Mutating a minibinder against an Acinetobacter START domain-containing protein

The target is a START domain-containing protein from Acinetobacter: MLLSLLTTQSTSAEQARLKINKQNIKVWTYQTSRNPAASYKAETVFNVPLERAVALIMDVERAQQWVPYMGKISILNRDDQAGEFLLHVVMDLPFPLKDRDLIIQSKITRERNGTVNIRNRGMADSRFSQPDYIRLQDYQGDWTFQRLGANKVKVTTMGYVNPEGSLPISFMNMFVEQQPYQMLKIMRSELERPMYINAKLPVAIQ

The starting minibinder had this sequence: DREDLVDMAIRMLRKFERRMAKRSPALSDFARKILRAIESGAKGGDLDDVVALFNKLAINADGDDYEDVMQAYFLLIYLMTN

The two are predicted to dock like this:
């Protein structure tokens, strides 16, 4: 009896609220007992091969084209065989907010059924510390790619960022729901670029 | 010096008001209302309802204006708190 009550109180799905349902893009926000700041889930279906959608996300040097507020991004370490990357990411926030930066550990995997996952986690890391940036450490940004057909893929992103008390709550409320919506909307047009037409999966998950 | 940021935020919001005049008269009108309220001494919670309405308009705007709308939204919040 007691274990059943504790188990049901910890599920995040019970708090999810649909915030945006436009242009075949859905965004939910929610809070869990494990994450004190708001979390998001967003999803859409793209009419492209799964490989093309994965290639766009893995093309970190072009992240500024579809991720709002993305500034400089640098690859600190990459292991193509393991599908592991360490990134330094700068976020160019609106005046008068001080810019933020993150060290992100990224890993790509594939499930037996062909579903591809990209797991991104903020790291506690003192590298590239600069007085111009506020370092964020508590970050999660996950991507899931589910093949629905030869030219059809369901893309889901789920994430969480703890502003560590350094960002206004009003900005965070808009950011949590608008950022994933805008990313997926812009991705739809970016996926049409010729550079992605013949994309193949990274060697780590081939 | 310390008020330099507030002065800059006011100037940026005035530029936003003018830029929106043709593209989104509703956003331009609300930016003007906020600027007038701040100039008359309104602060903090006095503007909460206006900001909430501005936020509804900004969130429901469609198109490529997202970063401009977010910048204006933050300028209004910043000016409310300073």
């Amino acid at each position: 009896m007691l274990l059943s009550l504790l188990t049901t109180q910890s599920t995040s799905a019970e708090q999810a609220r649909l915030k945006i349902n436009k242009q075949n893009i859905k965004v939910w926000t929610y809070q869990t007992s494990r994450n004190p700041a708001a979390s998001y889930k967003a999803e859409t279906v793209f009419n492209v091969p799964l490989e093309r959608a994965v290639a766009l996300i893995m093309d970190v040097e072009r992240a500024q084209q579809w991720v709002p507020y993305m500034g400089k991004i640098s690859i600190l370490n990459r292991d193509d065989q393991a599908g592991e990357f360490l990134l330094h990411v700068v976020m160019d926030l609106p005046f008068p907010l001080k810019d933020r930066d993150l060290i992100i550990q990224s890993k790509i995997t594939r499930e037996r059924n062909g579903t591809v996952n990209i797991r991104n986690r903020g790291m506690a890391d003192s590298r590239f510390s600069q007085p111009d940036y506020i370092r964020l450490q508590d970050y999660q940004g996950d991507w899931t790619f589910q093949r629905l057909g030869a030219n059809k893929v369901k893309v889901t992103t789920m994430g969480y960022v703890n502003p560590e008390g350094s960002l206004p709550i009003s900005f965070m409320n808009m950011f949590v729901e608008q950022q994933p919506y805008q990313m997926l909307k812009i991705m739809r047009s970016e996926l049409e670029r010729p550079m992605y037409i013949n994309a193949k999966l990274p060697v780590a998950i081939q | 010096d310390r008020e330099d940021l507030v002065d800059m935020a006011i100037r940026m919001l005035r530029k936003f008001e003018r830029r929106m005049a043709k593209r989104s008269p509703a956003l331009s009108d609300f930016a003007r209302k906020i600027l007038r309220a701040i100039e008359s001494g309104a602060k903090g919670g006095d503007l909460d309802d206006v900001v909430a309405l501005f936020n509804k308009l900004a969130i429901n705007a469609d198109g490529d204006d997202y970063e401009d709308v977010m910048q204006a939204y933050f300028l209004l919040i910043y000016l409310m708190t300073n």

All structures and effects described here come from computer predictions of the binding interface, and none were measured.

Trial 1. We began with M80→E, in the binder's fourth helix, where the methionine had no stable contact with the target. The predicted effect was positive, and the mutant became the parent sequence. The glutamate made no stable contact either. Elsewhere, binder F74 picked up target P94, while binder M12 let go of target F95. These small shifts do not clearly explain the gain.

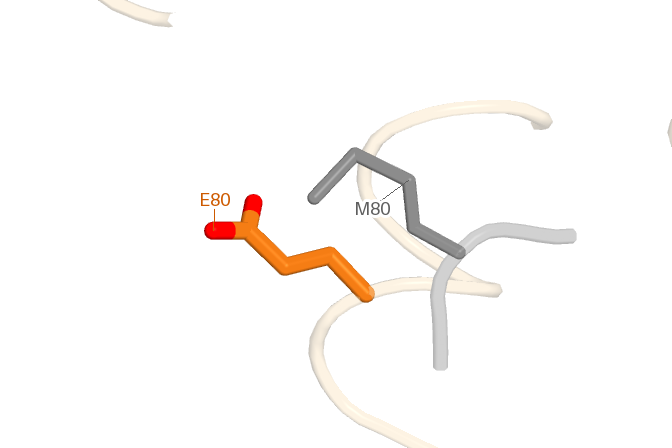
M80→E, with no target residue near enough to draw; close-ups show the old side chain in gray, the new one in orange and target residues in blue. Dashes in these pictures mark polar contacts in a single prediction; the description keeps to bonds found in a majority of the models.

Trial 2. N55→R changed an asparagine in the third helix that lay against target M174 and hydrogen-bonded to target Q178. This mutant was predicted to bind more tightly, so we carried it forward. The arginine gave up the hydrogen bond but stayed against M174, and it reached target E177, both packing against it and forming a salt bridge. Arginine probably suits this spot because its long stem can cover the methionine while its positive tip meets the glutamate.

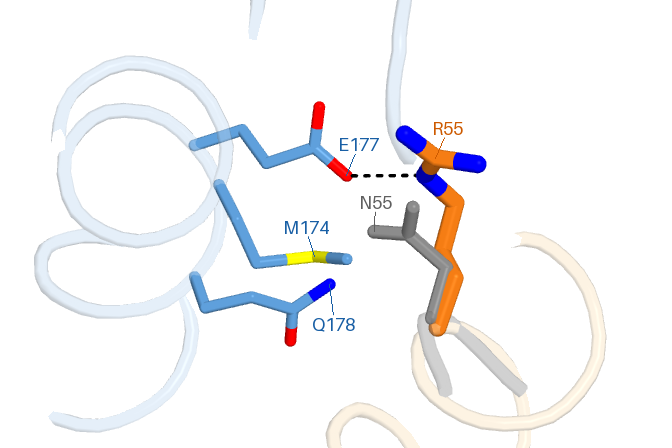
N55→R, shown with target M174, E177 and Q178.

Trial 3. Y78→V replaced a tyrosine in the fourth helix that had no lasting contact with the target in this parent sequence. Predicted binding was essentially unchanged, and the tyrosine stayed. The valine was no more engaged, which probably explains the indifference. The backbone hydrogen bonds from binder I59 to target Q178 and from binder A61 to target Q182 dropped out, as did the contact of binder Y73 with target F171, at no evident cost.

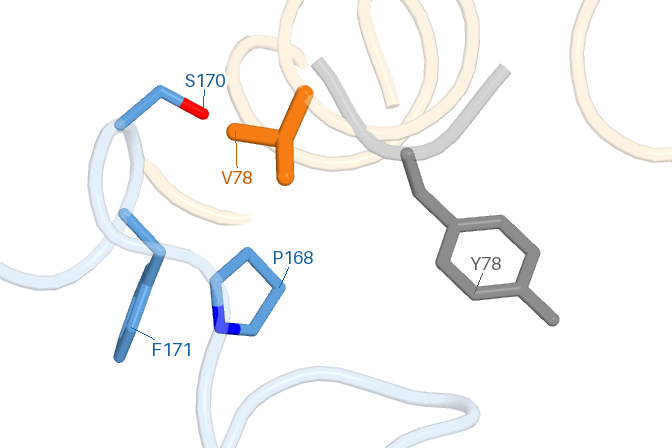
Y78→V, shown with target P168, S170 and F171.

Trial 4. Y73→F removed the hydroxyl from a fourth-helix ring that rested on target F171 and M174. The predicted effect was negative, and we kept the parent sequence. The phenylalanine touched the same residues, and some hydrophobic contacts appeared elsewhere. However, binder R55 stopped packing against target E177, and the backbone hydrogen bonds of binder I59 and A61 were lost. The hydroxyl may help to seat the binder: it could account for the hydrogen bond from Y73 to the backbone of target S170 in the starting design. That bond was not evident in this parent sequence, though, so the explanation is tentative.

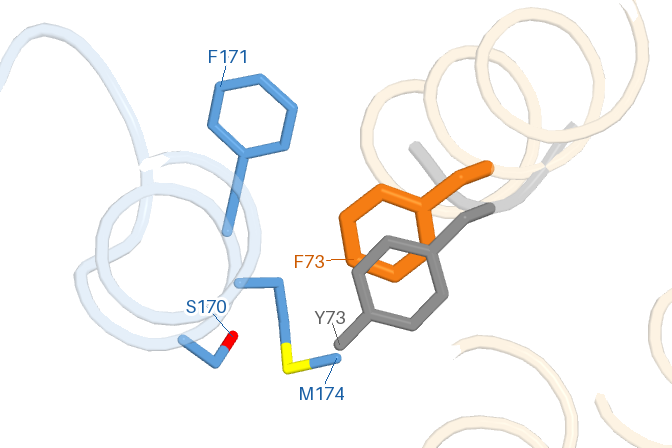
Y73→F, shown with target S170, F171 and M174.

Trial 5. In the third helix, A58→L enlarged an alanine that sat against target Q178 and hydrogen-bonded through its backbone to target Q182. Tighter binding was predicted, and the leucine joined the parent sequence. It preserved both interactions and also reached target M174. Binder M70 gained contacts with target F171 and Q178, while binder Y66 moved off target Y69. The likely reason for the gain is that leucine filled space along the target's helix that alanine had left empty, pairing a nonpolar side chain with the methionine.

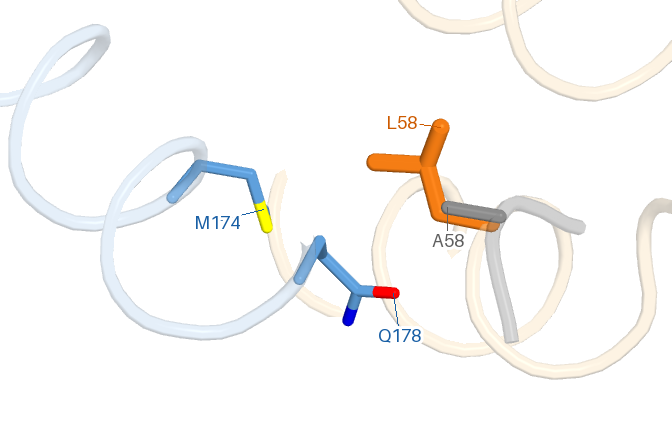
A58→L, shown with target M174 and Q178.

Trial 6. S28→A + F74→A changed two helices at once. S28, in the second, had no regular contact with the target, whereas F74, in the fourth, spread across target P94, F95, P96, L97, P168 and F171. The pair was predicted to bind more tightly and became the new parent sequence. A28 stayed out of the interface, and A74 still touched P94, L97 and F171. Binder L75 now settled against target F95 and P96, and binder Y78 against P96, although binder Y66, E67 and M70 each lost an interaction. Removing the bulky ring may have let its neighbors approach the target's loop, and alanine generally favors a helix more than serine does. Neither mutation was tried alone, so we could not divide the credit.

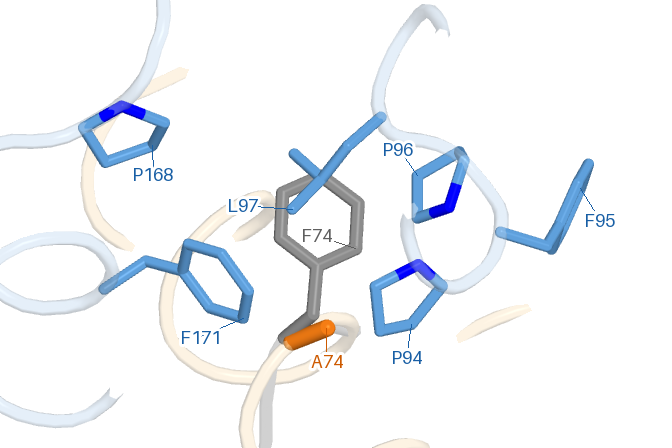
F74→A, shown with target P94, F95, P96, L97, P168 and F171.

Trial 7. We returned to Y78→V, in a parent sequence where the tyrosine now lay against target P96. The predicted effect was strongly negative, and the mutation was dropped. The valine touched P96 and also target L97, but binder L75 lost its hold on P96, and new contacts from binder Y66 and E67 did not compensate. An aromatic face stacks well on proline, and a short, branched side chain is probably a poor substitute. Compare trial 3, where the same mutation was harmless: the tyrosine seems to have mattered only once it was engaged with the target.

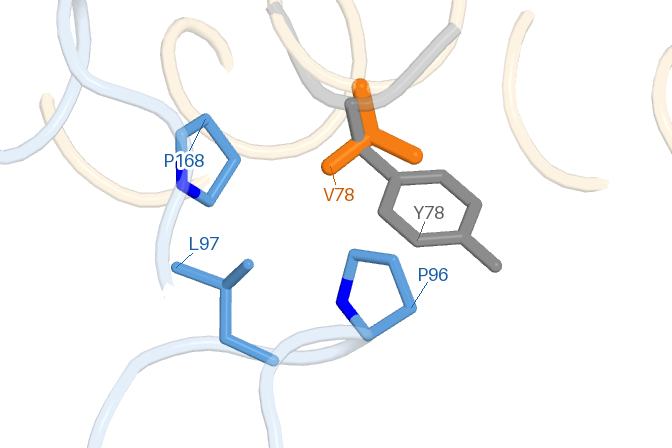
Y78→V, shown with target P96, L97 and P168.

Trial 8. E67→L altered a glutamate, early in the fourth helix, that only grazed target Y69. The predicted effect was neutral, and the parent sequence was retained. The leucine packed against Y69 and hydrogen-bonded to it through the backbone. Those added contacts brought no advantage, perhaps because this position lies at the edge of the interface.

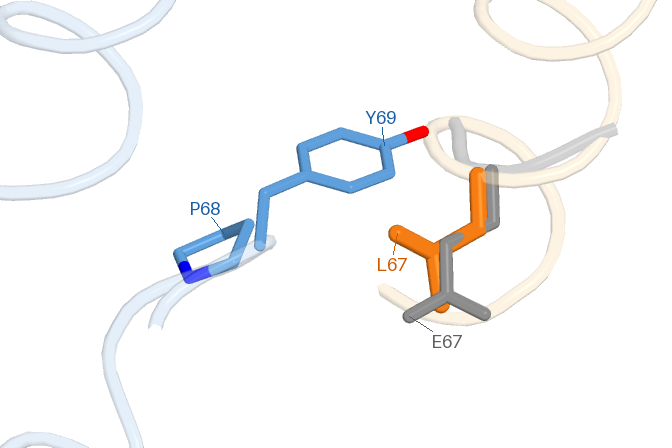
E67→L, shown with target P68 and Y69.

Trial 9. A61→H fell in the loop between the third and fourth helices, where the alanine's backbone hydrogen-bonded to target Q182 and K185. The mutant was predicted to bind much more weakly, so the alanine remained. The histidine had no stable target contact, and the binder sat differently. Binder R55 stopped packing against target E177, binder I59 left target I20, and binder D62 formed new hydrogen bonds to target Q23 and Y181. A backbone that approaches the target so closely probably leaves little room for a ring.

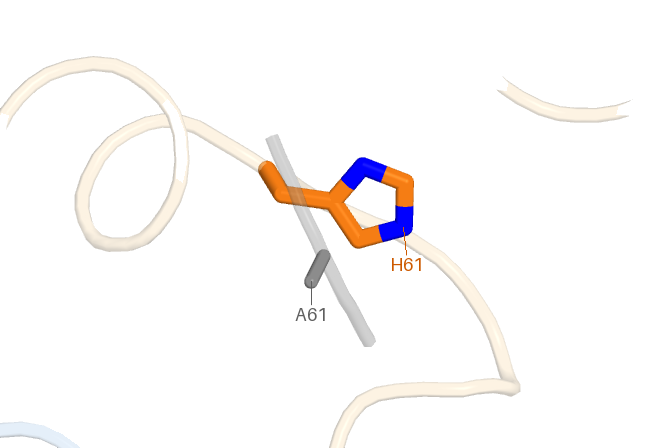
A61→H, with the old binder laid onto the new pose and no target residue near enough to draw.

Trial 10. Q71→Y replaced a fourth-helix glutamine that lay against target P94 and F95 and hydrogen-bonded to the F95 backbone. Predicted binding weakened, and we stayed with the parent sequence. The tyrosine covered the same two residues but made no such hydrogen bond. Further along the helix, binder Y73 stopped packing on target S170 and binder T81 left target P168, while binder Y66 and E67 gained contacts. The glutamine's amide probably satisfies an exposed backbone group in this nonpolar loop, a job that packing alone cannot do.

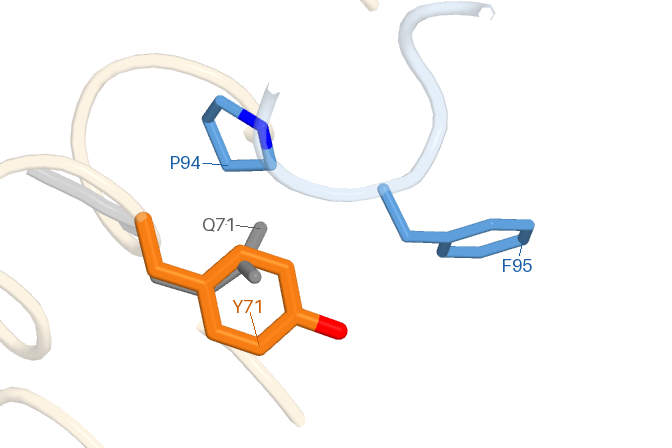
Q71→Y, shown with target P94 and F95.

Trial 11. D62→G + Y66→Q changed the loop aspartate, which formed a salt bridge with target K185, and a fourth-helix tyrosine that rested on target Q178 and Q182. The predicted effect was large and negative, and neither mutation was kept. The glycine made no lasting contact. The glutamine touched and hydrogen-bonded to Q182 but no longer covered Q178, and binder A61 lost its backbone hydrogen bond to Q182. The missing salt bridge, a more flexible loop and the missing ring could each have contributed, and this trial could not separate them.

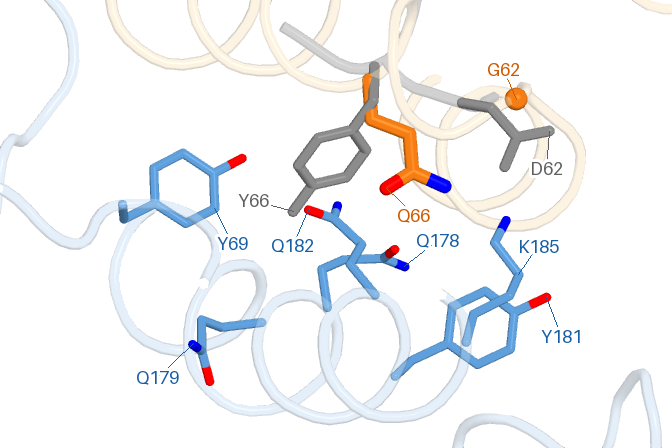
D62→G + Y66→Q, shown with target Y69, Q178, Q179, Y181, Q182 and K185.

Trial 12. Y66→F took only the hydroxyl from that same tyrosine, the one lying on target Q178 and Q182. Predicted binding was about the same, and the parent sequence stood. The phenylalanine kept both contacts and added target Y69. So the ring appeared to be sufficient here, in contrast to position 73, where the same substitution had carried a cost.

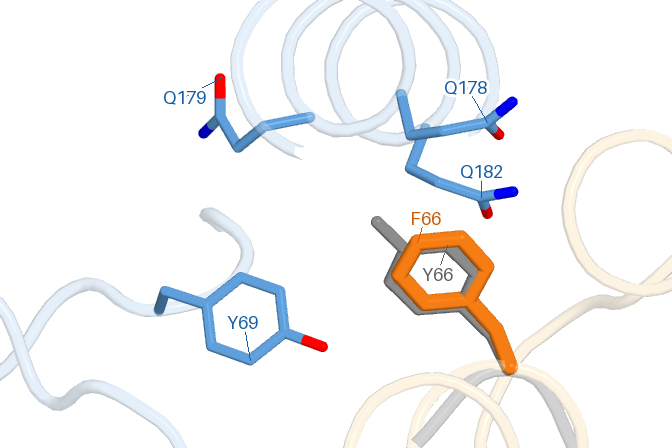
Y66→F, shown with target Y69, Q178, Q179 and Q182.

Trial 13. I59→V shortened a third-helix side chain that touched I20, on a strand of the target. This made no real difference to predicted binding, and the isoleucine was retained. The valine still met I20 and also contacted target K22 and Y181. Either branched, nonpolar residue seemed able to serve, and the longer set of contacts did not make a better design.

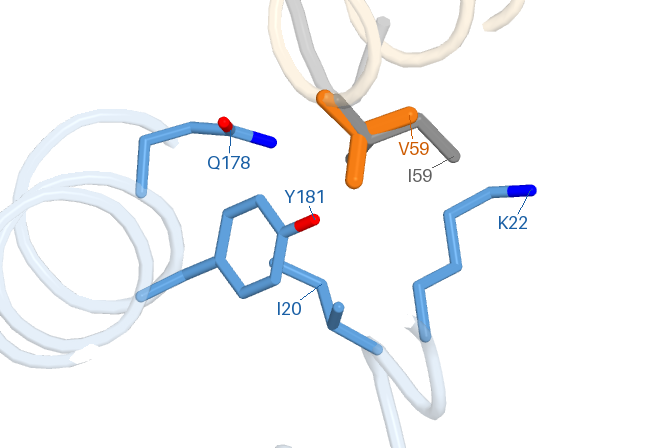
I59→V, shown with target I20, K22, Q178 and Y181.

Trial 14. Q71→S put a small polar residue in place of the glutamine that packed against target P94 and F95 and bonded to the F95 backbone. The mutant was predicted to bind more weakly and was set aside. The serine lost those interactions and hydrogen-bonded to target Y69 instead, and binder T81 again left target P168. Together with trial 10, this suggested that the position needs both reach and a suitably placed polar group, since neither a ring nor a short hydroxyl reproduced the bond to F95.

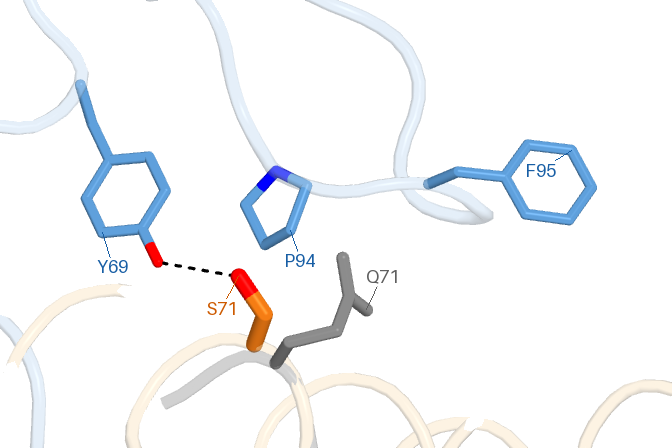
Q71→S, shown with target Y69, P94 and F95.

Trial 15. N60→D + Y66→W changed a third-helix asparagine that hydrogen-bonded to target K22, along with the tyrosine on target Q178 and Q182. Much weaker binding was predicted, and the parent sequence was left as it was. The aspartate hardly reached K22, despite their opposite charges. The tryptophan touched target P68, Y69 and Q182 but not Q178, and binder A61 again lost its backbone bond to Q182. The larger ring may have displaced the loop, or the K22 hydrogen bond may have been important; with both changed, the cause stayed open.

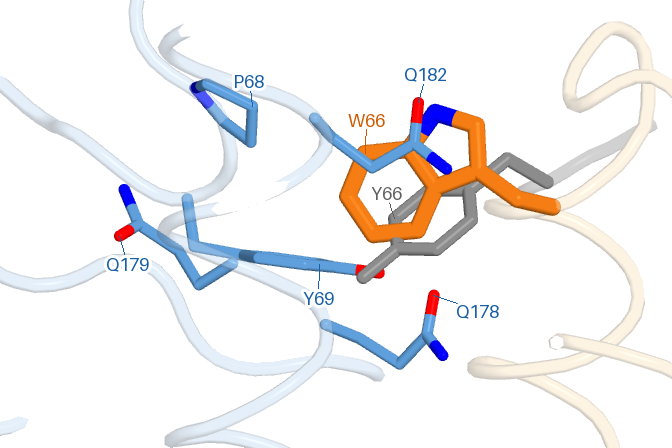
Y66→W, shown with target P68, Y69, Q178, Q179 and Q182.

Trial 16. L75→A trimmed a fourth-helix leucine that packed against target F95 and P96. The predicted effect was negligible, and the leucine was kept. The alanine only brushed those residues, but L5, in the binder's first helix, gained a contact with P96. That neighbor may have made up for the lost packing.

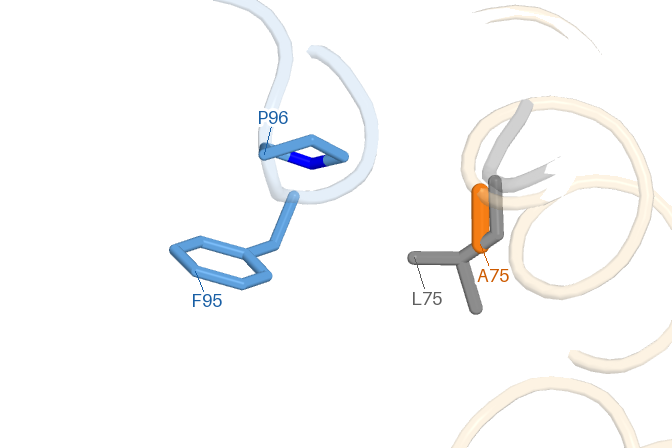
L75→A, shown with target F95 and P96.

The best design was the one from trial 6, carrying S28→A + N55→R + A58→L + F74→A + M80→E. It was predicted to bind much more tightly than the starting design, with a confidently modelled interface.

Its sequence was: DREDLVDMAIRMLRKFERRMAKRSPALADFARKILRAIESGAKGGDLDDVVALFRKLLINADGDDYEDVMQAYALLIYLETN

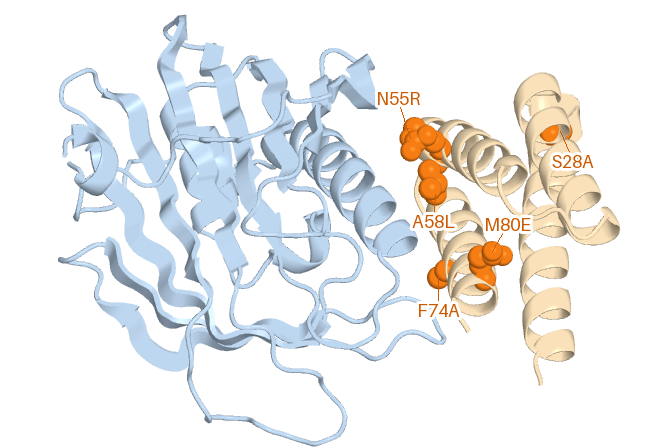
The whole final complex, with the target in pale blue, the binder in pale orange and the side chains that differ from the start as orange spheres.

So what does this target want from a binder? Around its P94–L97 loop, P168 and F171, the predictions favored a mostly nonpolar surface, supplied by the binder's fourth helix with help from L5 and M8. They favored glutamine at binder position 71 to bond to the target's F95 backbone, tyrosine at 73 beside target S170, F171 and M174, and tyrosine at 78 on target P96. Alanine at 74 fitted this arrangement, although it was tested only together with S28→A.

Along the target's helix from M174 to K185, the predictions favored arginine at binder position 55 to pair with target E177, leucine at 58 to cover target M174 and Q178, and tyrosine or phenylalanine at 66. They also favored a small residue at 61, whose backbone could reach target Q182 and K185. Binder N60 and D62 supplied polar links to target K22 and K185, but their individual worth was not established. Binder positions 59, 67 and 75 tolerated the substitutions tried.

The predictions argued against histidine at binder position 61, tyrosine or serine at 71, phenylalanine at 73, valine at 78 once that position meets the target's loop, and both paired mutations involving 66. Extra contacts were not enough in themselves, and a mutation that was harmless in one parent sequence could be costly in another.